# Minibinder design against small ribosomal subunit protein uS8c

The target is the eukaryotic small ribosomal subunit protein uS8c.

Target sequence: MVRVSVVNDALKSMYNVEKIGKHQVMIRPSSKVIIKFLTVMQRHGYISEFEYLDDHRGGKIVMELNGRLNKCGVISPRFDVGVKEIEGWTTRLLPSRQFGYIVLTTYVGIMDHDKARRKNVGGKVLGFFY

Starting binder sequence: GFADEAKRALEKIEKRAGESEQFRDYANELADIVKRLEEVEALLEEVEREGGDKKRYRDLKIDYGALWIKAEMTIWDFEDALQ

All structures and binding effects here are model predictions, and experiments might show otherwise.

1. Asp63→Ala with Trp68→Tyr, both in the binder's third helix, is predicted to stabilize the complex relative to the starting design. Ala63 gives up a salt bridge to target Arg92, while Tyr68 trades a backbone hydrogen bond to target Ser76 for packing against target Ile75 and Ser76. The binder shifts, and its Lys61 now reaches target Phe79, Asp80 and Glu85, which may outweigh the losses. This mutant becomes the running best.

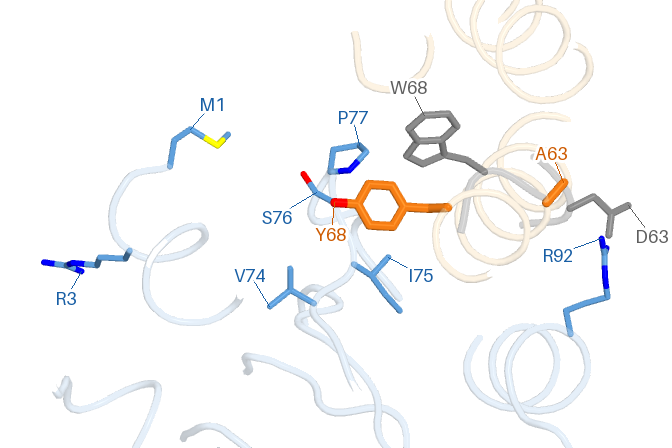
Asp63→Ala and Trp68→Tyr near target Ile75, Ser76 and Arg92, with old side chains gray, new ones orange and target residues blue. Throughout, dashed lines are the polar contacts of just the one model drawn; a bond that most other predictions lack is treated as absent in the text.

2. With Arg58→Gln and Lys61→Pro, predicted affinity falls sharply, and the binder has no reliable placement. Arg58 rests against target Glu85, and Lys61 forms a salt bridge with the same residue. The mutant removes both positive charges and puts proline inside a helix; either could be responsible.

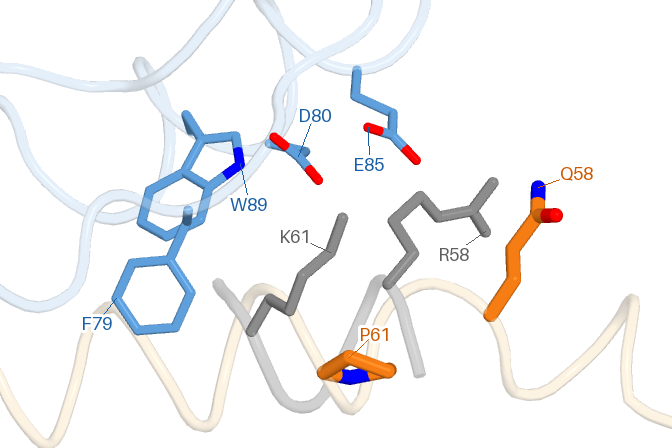
Arg58→Gln and Lys61→Pro beside target Phe79, Asp80, Glu85 and Trp89.

3. Glu79→Trp is predicted to bind much worse. Binder Glu79 forms a salt bridge with target Lys12, which a bulky neutral ring cannot do. The position probably favors an acid, though the mutant's docking is too uncertain to separate lost charge from added bulk.

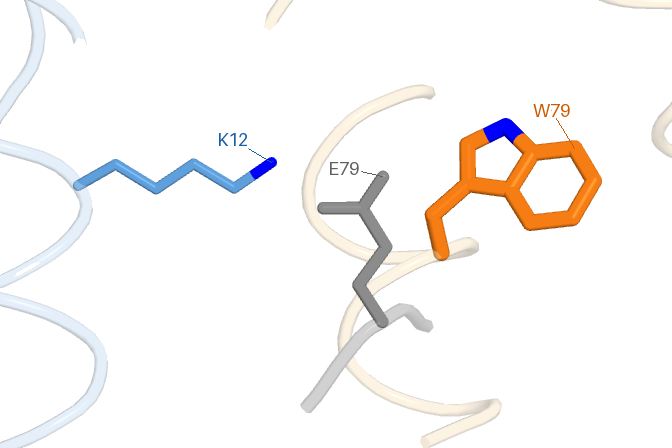
Glu79→Trp beside target Lys12.

4. Ala66→Lys with Tyr68→Trp is predicted to destabilize the complex greatly, leaving no dependable binding mode. Binder Ala66 only grazes target Arg92 and Leu93, so lysine might crowd them or repel the arginine. The return to tryptophan may also disturb the packing on target Ile75.

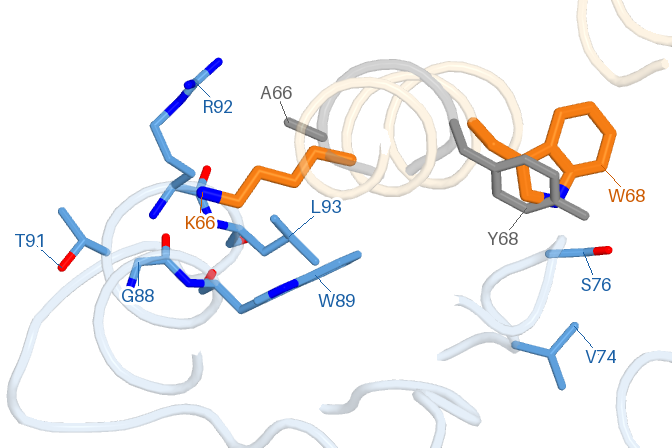
Ala66→Lys and Tyr68→Trp, overlaid on the earlier pose, near target Ser76, Arg92 and Leu93.

5. Glu72→Thr makes predicted binding much stronger. Binder Glu72 hydrogen-bonds to target Asn8, whereas Thr72 has no lasting contact, and binder Trp76 also loses touch with that asparagine. These contacts do not explain the gain. One possibility is that a charged group is costly to shield from water here. Thr72 is carried forward.

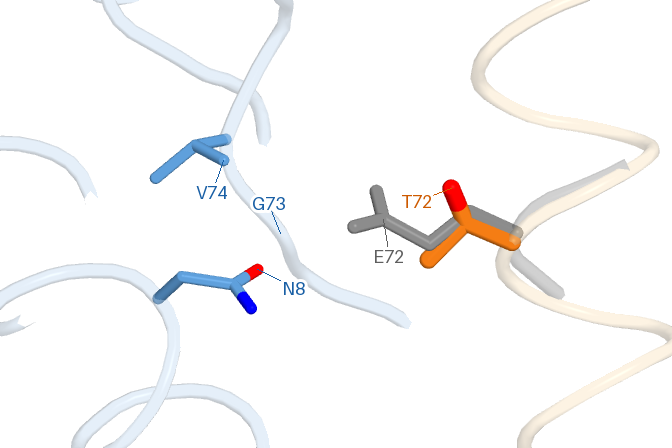
Glu72→Thr near target Asn8, Gly73 and Val74.

6. After Ile62→Arg, predicted affinity falls steeply, and the binder's position becomes uncertain. Ile62 lies against target Gly88, Trp89 and Arg92. A compact hydrophobic side chain plausibly suits this patch better than a long, positive one next to the target's own arginine.

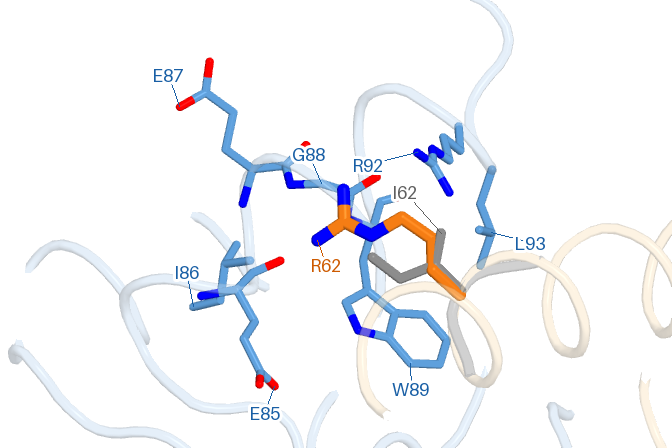
Ile62→Arg, overlaid on the earlier pose, near target Gly88, Trp89 and Arg92.

7. The mutant with Tyr68→Leu and Asp77→Phe is predicted to bind far worse and cannot be placed reliably. Binder Asp77 hydrogen-bonds to target Tyr15 and pairs with target Lys19, and phenylalanine can do neither. Leucine also removes the ring lying on target Ile75 and Ser76, so the cause may be shared.

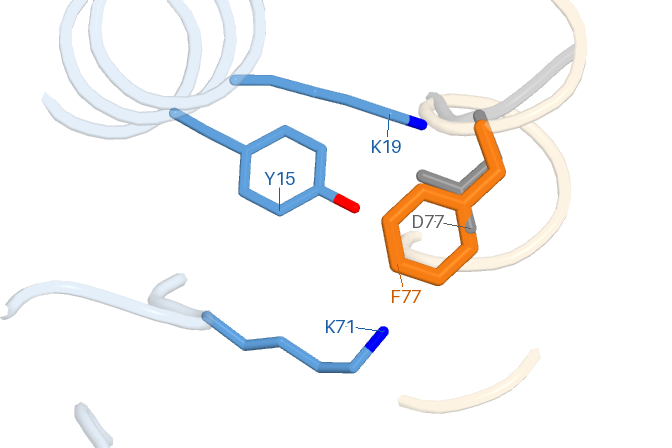
Asp77→Phe, overlaid on the earlier pose, near target Tyr15, Lys19 and Lys71.

8. Tyr68→Trp with Trp76→Gln gives much weaker predicted binding. Trp76 covers target Leu11, Lys12 and Tyr15, of which Gln76 keeps only Lys12. Trp68 regains its hydrogen bond to the target Ser76 backbone, but the binder shifts and its Lys61 loses the contacts gained in mutant 1. This suggests that position 68 influences how the whole helix sits.

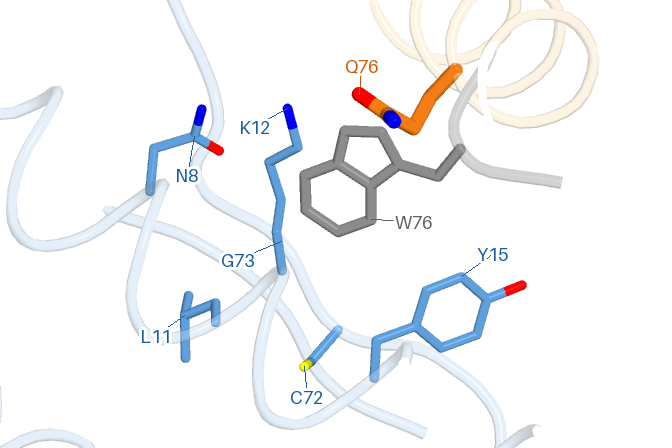
Trp76→Gln near target Leu11, Lys12 and Tyr15.

9. With Met73→Thr and Asp80→Leu, predicted affinity rises. Met73 touches target Tyr15, Lys71 and Phe128, while the shorter Thr73 keeps only Tyr15, which binder Asp77 now also lies against. Asp80 makes only glancing contact, but Leu80 settles against target Asn16, Lys19 and Ile20. This added nonpolar contact is a plausible cause, although neither replacement is tested alone. Both join the running best.

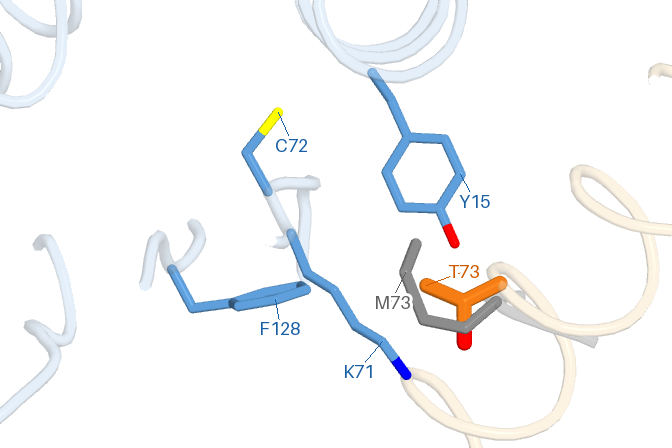
Met73→Thr near target Tyr15, Lys71 and Phe128.

10. Ile69→Val with Trp76→Asp is predicted to destabilize the complex. Val69 keeps target Ile75 and Phe128 but no longer reaches Leu93. Asp76 gains salt bridges to target Lys12 and Lys71 but loses Gly73, and binder Thr73 and Asp77 stop packing against target Tyr15. The new charge pairs apparently do not repay the lost packing.

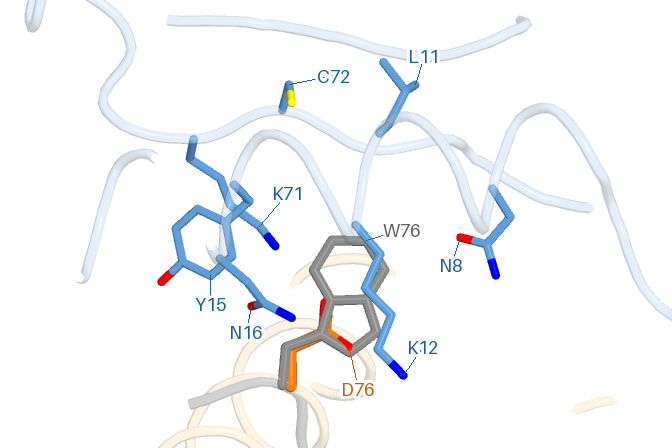
Trp76→Asp near target Lys12, Tyr15 and Lys71.

11. Ile69→Val with Trp76→Gln is predicted to bind worse. Gln76 hydrogen-bonds to target Lys71, but the same packing on target Leu93, Gly73 and Tyr15 is lost as in mutant 10. Since both mutants carry Val69, its effect cannot be separated from that of removing the tryptophan.

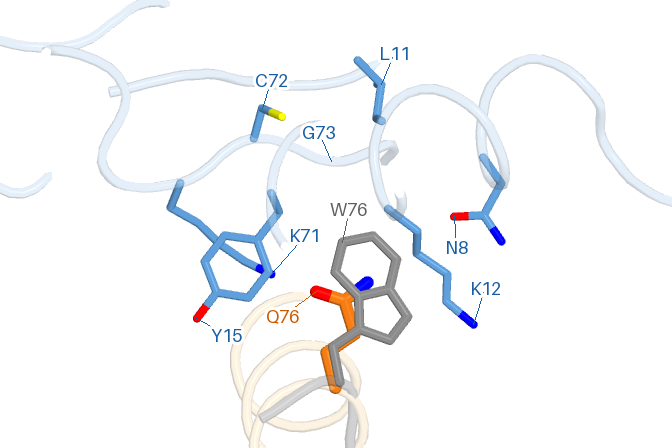
Trp76→Gln near target Lys12, Tyr15, Lys71 and Gly73.

12. For Arg58→Gln with Tyr68→Lys, predicted binding is far weaker. Gln58 stays against target Glu85 and adds a hydrogen bond to it. Lys68 hydrogen-bonds to target Ser76 but leaves Ile75. The extra hydrogen bonds seem a poor exchange for the aromatic packing, the positive charge near target Glu85, or both.

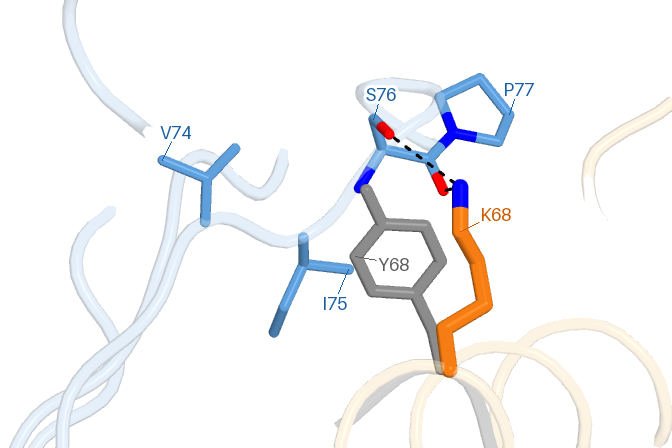
Tyr68→Lys near target Ile75, Ser76 and Pro77.

13. Tyr68→Leu with Glu79→Lys is predicted to destabilize the complex severely. Leu68 loses target Ile75 and only brushes Ser76 and Pro77. Lys79 puts a positive charge close to target Lys12, probably turning a salt bridge into repulsion. Binder Phe2 gains contacts with target Val4, Asn8 and Val74, evidently without compensating.

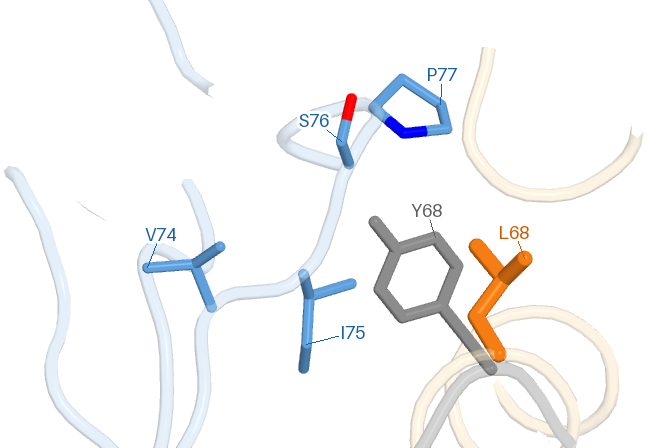
Tyr68→Leu near target Ile75, Ser76 and Pro77.

14. With Ile62→Tyr and Trp76→Tyr, predicted affinity falls a long way. Tyr62 keeps isoleucine's partners and hydrogen-bonds to the target Glu85 backbone, while Tyr76 bonds to target Asn8 but loses Gly73. Binder Thr73 and Asp77 again lose their packing on target Tyr15. The contacts explain the size of the drop poorly, though Trp76 may help seat these neighbors.

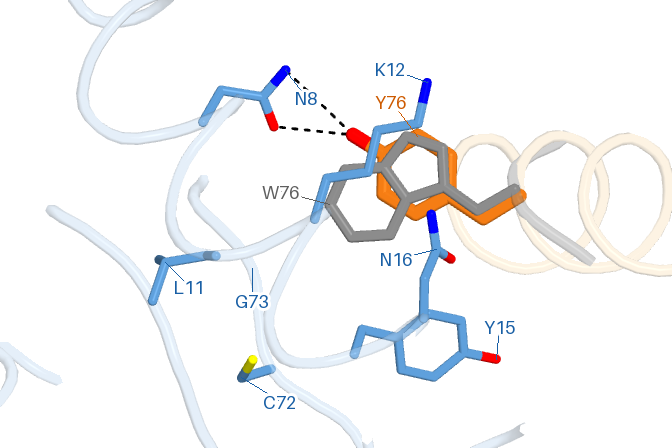
Trp76→Tyr near target Asn8, Lys12 and Tyr15.

15. Arg8→Asp with Tyr68→Phe leaves predicted affinity about unchanged. Position 8, in the binder's first helix, has no persistent target contact in either form. Phe68 lies against target Ile75 and Ser76 as tyrosine does, suggesting that the ring matters more than its hydroxyl. The running best keeps Arg8 and Tyr68.

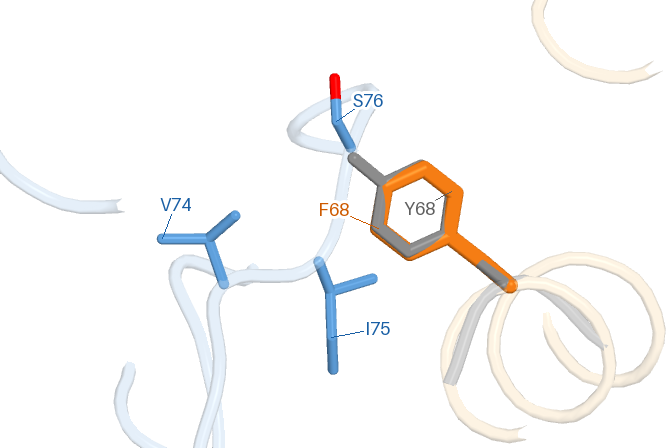
Tyr68→Phe near target Val74, Ile75 and Ser76.

16. Tyr68→Arg with Asp77→Gln is predicted to bind much worse, with no trustworthy docked structure. The replacements remove the ring on target Ile75 and Ser76 and the carboxylate that hydrogen-bonds to target Tyr15. Longer, more flexible side chains may fit either site less well.

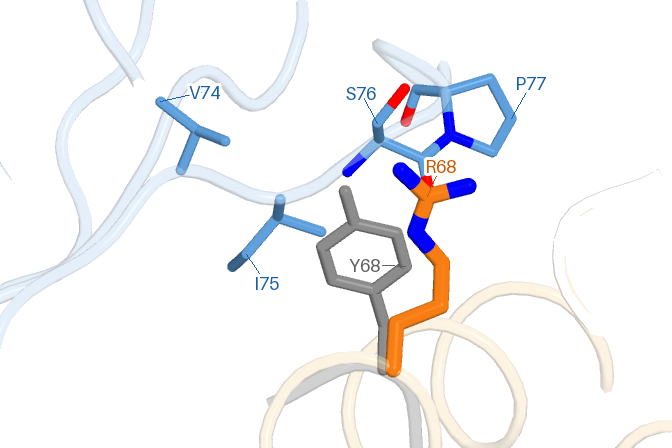
Tyr68→Arg, overlaid on the earlier pose, near target Ile75, Ser76 and Pro77.

17. Tyr64→Arg with Tyr68→Lys makes predicted binding far weaker and leaves the binder's placement unresolved. Tyr64 lies on target Pro77 and Phe79, along the same loop that binder Tyr68 touches. Two charged side chains probably cover this largely nonpolar stretch less well than two rings.

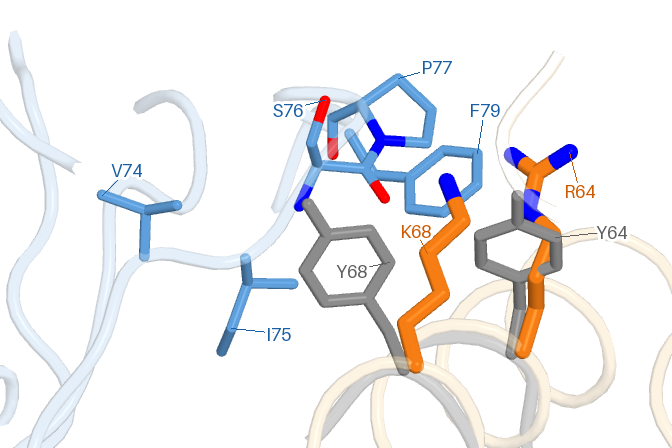
Tyr64→Arg and Tyr68→Lys, overlaid on the earlier pose, near target Ile75, Pro77 and Phe79.

The best design overall is mutant 9, which is predicted to bind far better than the start. It carries Asp63→Ala, Trp68→Tyr, Glu72→Thr, Met73→Thr and Asp80→Leu.

Final binder sequence: GFADEAKRALEKIEKRAGESEQFRDYANELADIVKRLEEVEALLEEVEREGGDKKRYRDLKIAYGALYIKATTTIWDFELALQ

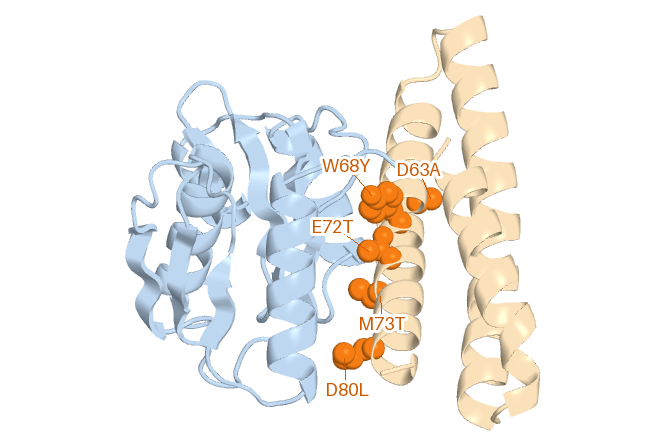
The final complex, with the target pale blue, the binder pale orange and side chains that differ from the start as orange spheres.

The predictions favor a binder whose third helix carries the interface, largely through packing. They favor aromatic rings at binder positions 64 and 68, against the target loop from Ile75 to Phe79, with tyrosine or phenylalanine at 68. Isoleucine suits binder position 62, beside target Trp89, and apparently 69, where it reaches target Leu93. Binder Trp76 covers target Lys12 and Tyr15, and binder Leu80 extends the contact to target Ile20. At binder position 72, a small neutral threonine is much preferred to glutamate.

The favored polar contacts join binder Glu79 to target Lys12, binder Asp77 to target Tyr15, binder Lys61 to the target Asp80 backbone, and binder Arg58 to target Glu85. The clearest things to avoid in the binder are arginine at 62 and tryptophan at 79, each tested alone. Paired replacements also argue, less directly, against proline at 61, tyrosine at 62, lysine at 66 or 79, replacing Trp76 or Asp77, and tryptophan, leucine or a positive charge at 68. In these predictions, new hydrogen bonds or salt bridges generally do not make up for lost packing.